How can a binder cover hydrophobic side chains while satisfying the charged groups, amides and backbone around them? This is the problem posed by a site of helix, strand and loop on bacterial ribosome hibernation promoting factor. All structures and binding outcomes here are model predictions, which experiments might not reproduce.

Target: MNLQIQSHDFALTEGLRQHVETRLACALNHGQEVVTRIVVRLADVNGPRGGEDKSCSIEVRIKGAPALVVEDTQSDLYVAVDRASGRIGRTLDRYLARRREAAMPAASQQPSPAEERP

Starting nanobody: QVQLQESGGGLVQAGGSLRLSCAASGRTDLLRVMGWFRQAPGKEREFVAAIRWKGGSTKYVDSVKGRFTISRDNSKNTVYLEMNSLKPEDTAVYYCGAKLLLTGITESPDEYYYWGQGTQVTVSS

Numbering is sequential along each chain. Initially, the binder's CDR3 rests L101 on target L3, E21, L24 and A25, and Y113 on target L3, I5, R17 and E21. Each variant mutates the best binder so far, called the parent sequence.

Where does L100N/Y113E stand relative to the parent sequence?

Result: Behind it in predicted binding. In CDR3, L100 lies against target E21 and T22, beside the patch Y113 covers. The variant has no reliable pose, but both mutations remove hydrophobic surface, and glutamate may repel target E21.

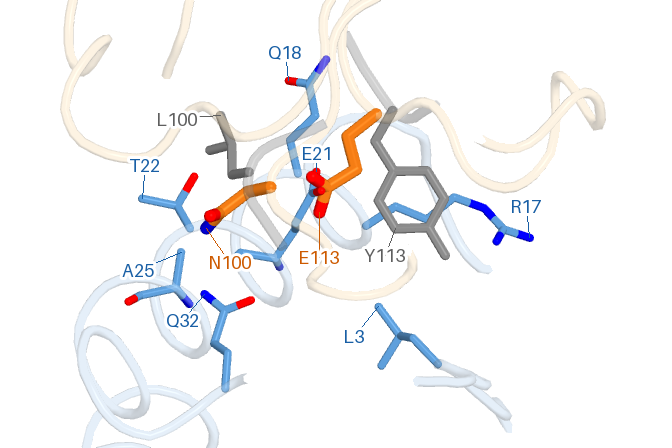
L100N/Y113E overlaid on the parent pose, with old side chains gray, new ones orange, and target residues including E21 and T22 blue. Throughout, dashed lines are the polar contacts of just the one model drawn; only those that persist from model to model count as bonds in the text.

Which binds more strongly, L102V/Y114K or the parent sequence?

Result: The parent, the model predicts. In CDR3, L102's backbone hydrogen-bonds to target Q32, while Y114 hydrogen-bonds to target T22 and the Q18 backbone. The variant's placement is uncertain; flexible lysine may poorly replace the ring that lies against target Q18.

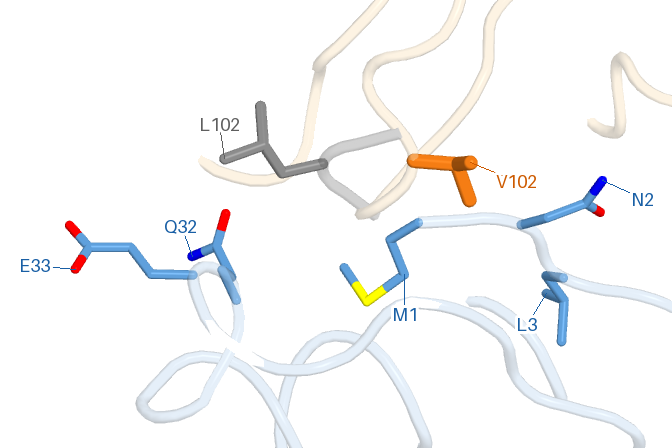
L102V near target N2 and Q32.

Does R32K/T103N make a weaker binder?

Result: No, it is predicted to be stronger, and becomes the parent sequence. In CDR1, R32's hydrogen bond to target N29 gives way to K32 brushing target Q32. In CDR3, T103 grazes target M1, whereas N103 has no steady partner. These contacts do not explain the gain, though binder L102 now reaches target I38, suggesting that the loop settles differently.

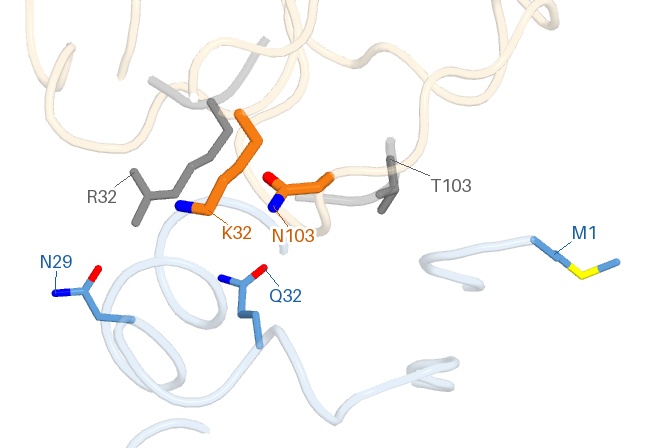
R32K/T103N with target M1, N29 and Q32.

Does R27G/G104L leave the target bound more firmly?

Result: No, far less firmly in the model. CDR1's R27 only skims target C26, and CDR3's G104 skims target N2. No dependable pose emerges. Adding glycine to one loop and removing it from another may change their preferred shapes.

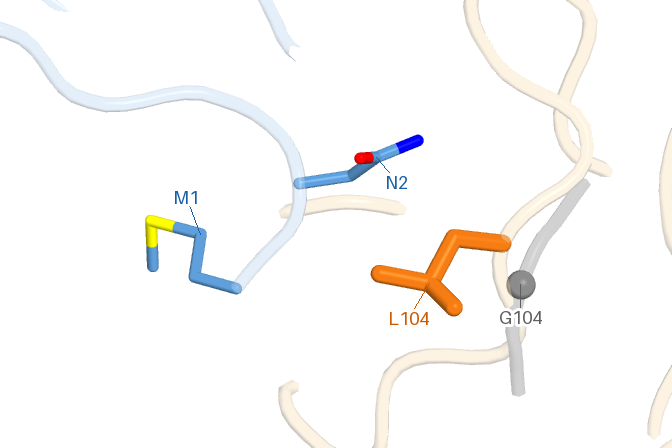
G104L beside target M1 and N2.

Does L30V/Y114R tighten or loosen the modelled complex?

Result: It loosens it greatly, leaving the pose unresolved. Shorter valine may not reach target A25 as CDR1's L30 does. Arginine can donate hydrogen bonds, but may lack tyrosine's fit against target Q18 and T22.

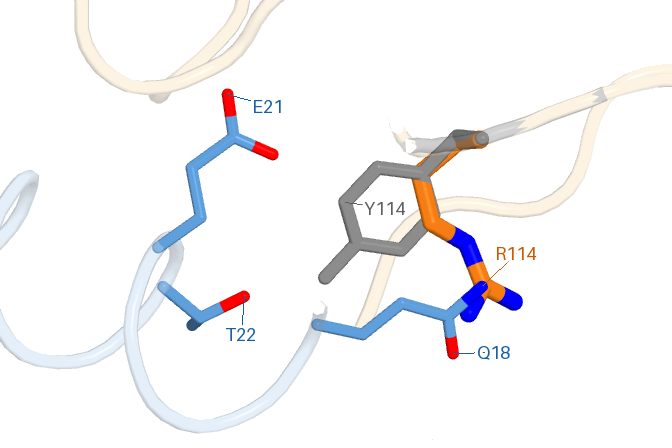
Y114R overlaid on the parent pose near target Q18, E21 and T22.

Where does K32H/K54Y stand against the parent sequence?

Result: Far behind in predicted binding. K32 has only glancing contact with target Q32, and CDR2's K54 has no consistent partner. The variant cannot be placed reliably, and these sparse contacts leave the loss unexplained.

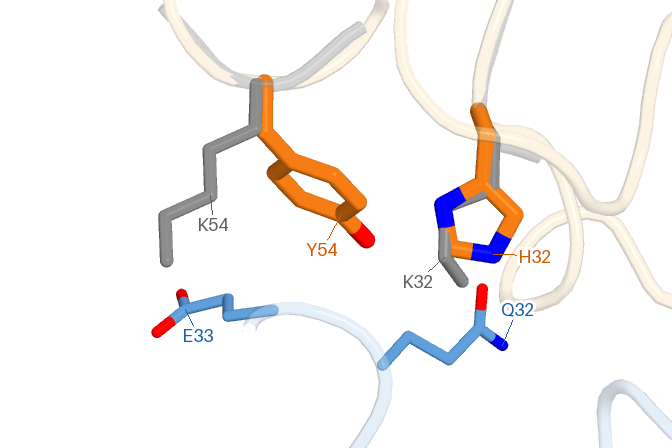
K32H/K54Y overlaid on the parent pose with target Q32 and E33.

How does L102A/G104T rank against the parent sequence?

Result: Their predicted binding is about equal, so the parent stays. L102 contacts target N2, Q32, V35 and I38; alanine keeps only N2, to which T104 adds a hydrogen bond. Binder L101 trades packing on target E21 for M1, and binder Y113 loses target L3. The gains plausibly offset the losses.

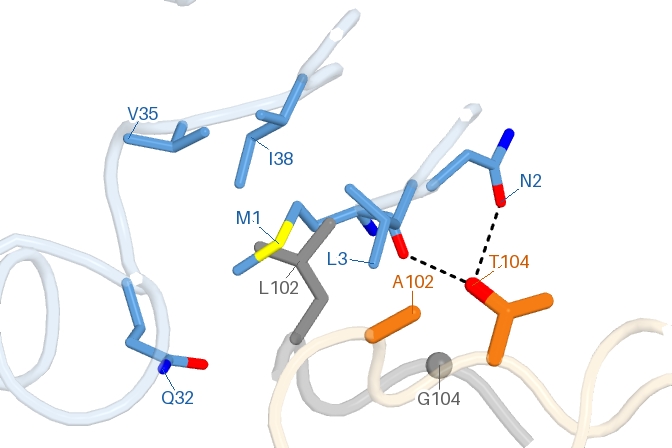
L102A/G104T among target N2, Q32, V35 and I38.

Does L102T/T106Q weaken binding?

Result: Yes, the predicted loss is large, with no settled pose. Threonine brings a hydroxyl and branching near the backbone, which may fit poorly beside target V35 and I38. CDR3's T106 merely grazes target N2, but its replacement could also contribute.

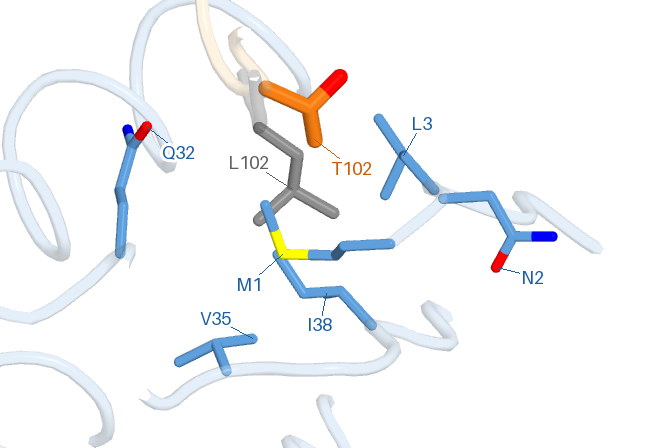
L102T near target Q32, V35 and I38.

Is the target held more firmly by L100F/E111Q?

Result: No, much less firmly, by computation. L100 fits against target E21 and bonds to it through the backbone, while CDR3's E111 brushes target M1 and N2. The new contacts are uncertain, but a rigid phenyl ring may crowd the target helix.

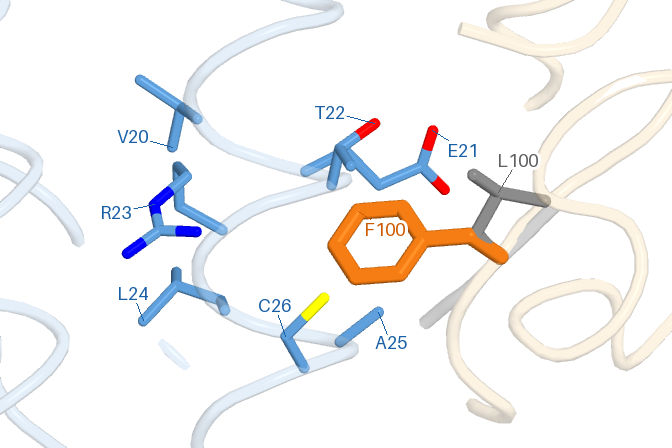
L100F overlaid on the parent pose near target E21, T22 and A25.

Does L102R/Y114L tighten or loosen the complex?

Result: It sharply loosens the modelled complex, and no trustworthy arrangement emerges. Arginine puts charge where leucine meets hydrophobic target V35 and I38. Leucine at 114 lacks a side-chain group to hydrogen-bond with target Q18 or T22. Either change could be costly.

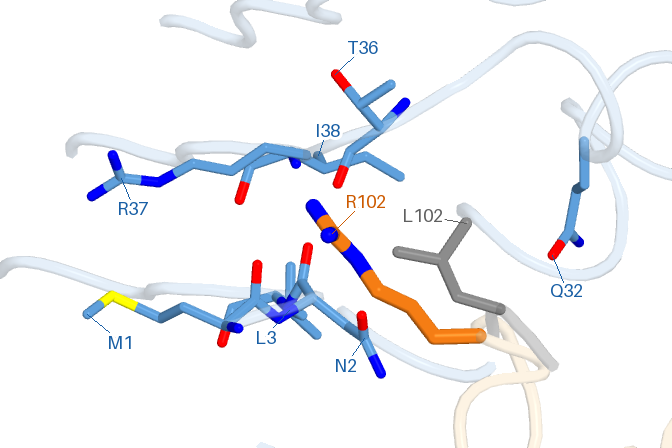
L102R overlaid on the parent pose near target Q32 and I38.

Where does S57D/L100F stand relative to the parent sequence?

Result: Far behind in the prediction, with its placement unclear. CDR2's S57 makes no lasting target contact. A second loss involving L100F suggests that the ring fits badly beside target E21, although neither variant isolates it.

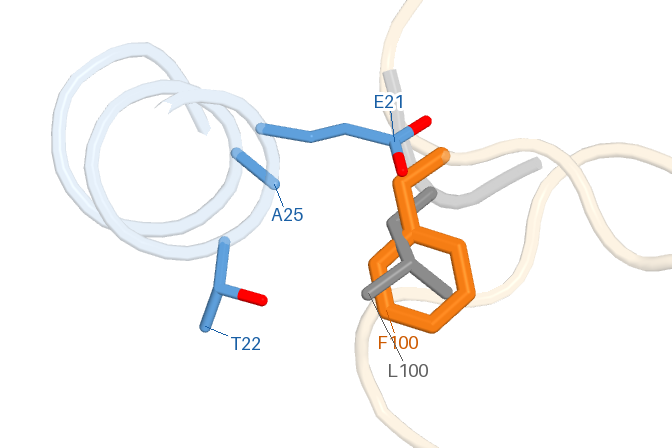
L100F overlaid on the parent pose beside target E21, T22 and A25.

Which binds more strongly, L102A/E111Q or the parent sequence?

Result: The variant, by a large predicted margin, and it becomes the parent sequence. A102 gives up leucine's packing but keeps the backbone hydrogen bond to target Q32. Where E111 hardly engages, Q111 lies against target N2 and hydrogen-bonds to the target's L3 backbone. Unlike glutamate, its amide can donate a hydrogen bond, which may suit this strand.

Elsewhere, binder R52 gains a salt bridge with target E33, and binder L100 and L101 gain packing on target T22 and Q32, respectively. Both mutations appear earlier with other partners and no improvement, so the credit belongs to the pair.

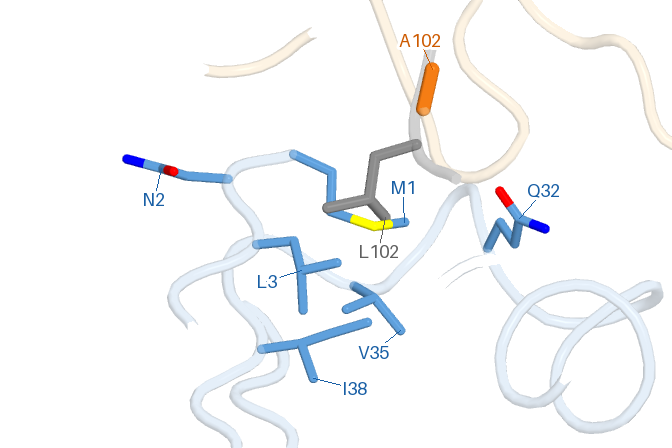
L102A among target N2, Q32, V35 and I38.

Does L101N/A102Q make a weaker binder?

Result: Yes, far weaker in the model. L101 nestles among target M1, E21, L24, A25, Q32 and I38, largely hydrophobic surroundings that probably disfavor asparagine. Glutamine might also disturb A102's backbone bond to target Q32, though the variant's geometry is unresolved.

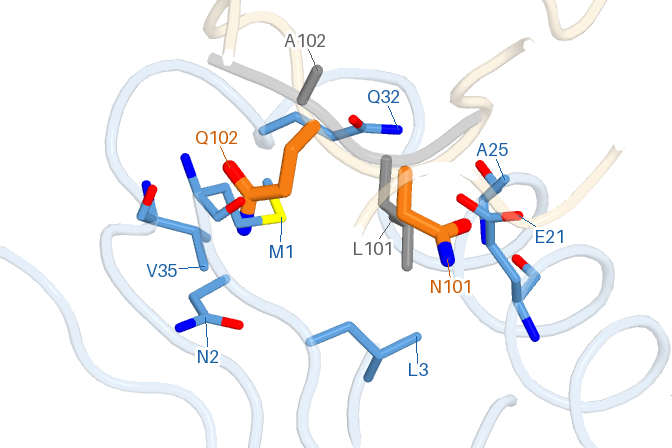
L101N/A102Q overlaid on the parent pose near target E21, A25 and Q32.

Does N103K/Y113V leave the target bound more firmly?

Result: No, predicted binding falls steeply, without a credible pose. In this parent, N103 hydrogen-bonds to the backbones of target M1 and V35, and Y113 to that of target L3. Lysine may be too long for the first role, while valine lacks tyrosine's hydroxyl and broad packing face.

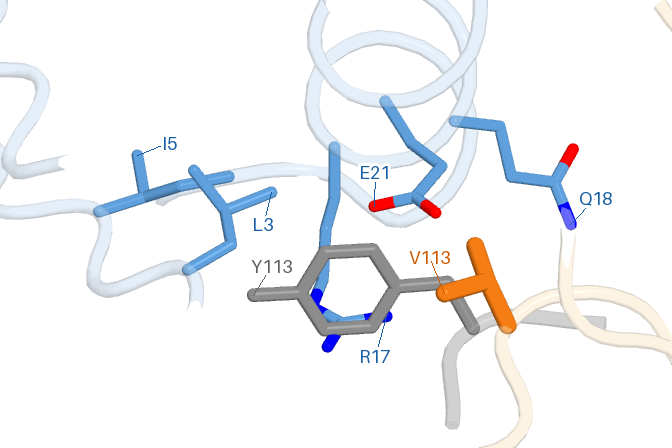
Y113V with target L3, I5, R17 and E21.

Does R27K/L100M tighten or loosen the modelled complex?

Result: It loosens it greatly. Position 27 exchanges a faint contact with target C26 for one with T22. M100 keeps its contacts with target E21, but packs against A25 instead of T22 and loses the backbone bond to target Q32. Flexible methionine may seat CDR3 less well, though these shifts only partly explain so large a loss.

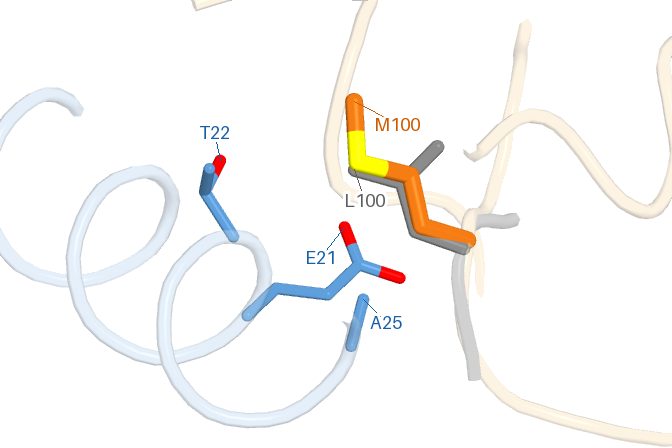
L100M beside target E21, T22 and A25.

Where does R52K/Y113N stand against the parent sequence?

Result: Far behind in predicted binding, with no well-defined pose. Lysine keeps the charge of CDR2's R52 but may not reproduce its salt bridge to target E33. Asparagine is probably too small to span target L3, I5, R17 and E21 as Y113 does.

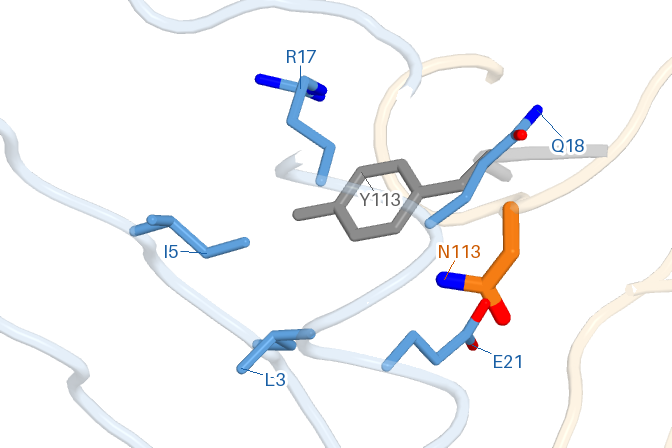
Y113N overlaid on the parent pose near target L3, I5, R17 and E21.

The best design carries R32K/L102A/N103/E111Q, where N103 comes from T103N. It has a confidently modelled interface and is predicted to bind far better than the start.

Final nanobody: QVQLQESGGGLVQAGGSLRLSCAASGRTDLLKVMGWFRQAPGKEREFVAAIRWKGGSTKYVDSVKGRFTISRDNSKNTVYLEMNSLKPEDTAVYYCGAKLLANGITESPDQYYYWGQGTQVTVSS

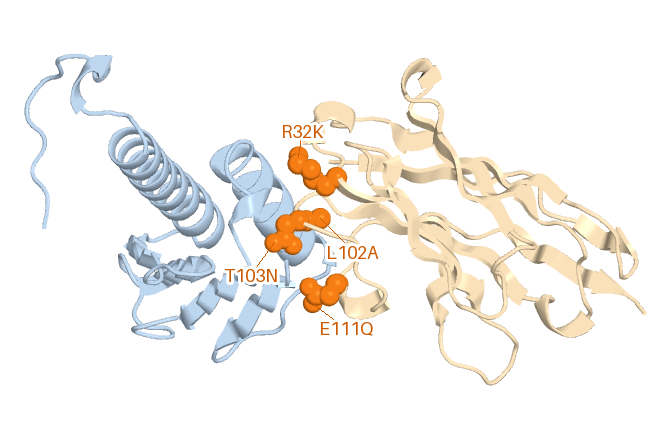
The final complex, with the target pale blue, the binder pale orange and mutated side chains as orange spheres.

For this target, the predictions favor a hydrophobic CDR3 center edged with hydrogen bonds, although paired mutations make each single-position preference an inference. Leucines at binder positions 100 and 101 cover the target helix around E21. Tyrosine at 113 spans strand and helix, and tyrosine at 114 bonds to target Q18 and T22.

Around that center, the model favors neutral amides at 103 and 111 to meet target backbone, with small alanine at 102 accompanying Q111. Binder R52 pairs with target E33, binder K32 bonds to target N29 in the final complex, and binder L30 covers target A25 and C26. The predictions discourage replacing either tyrosine, putting phenylalanine or methionine at 100, or placing polar asparagine at 100 or 101.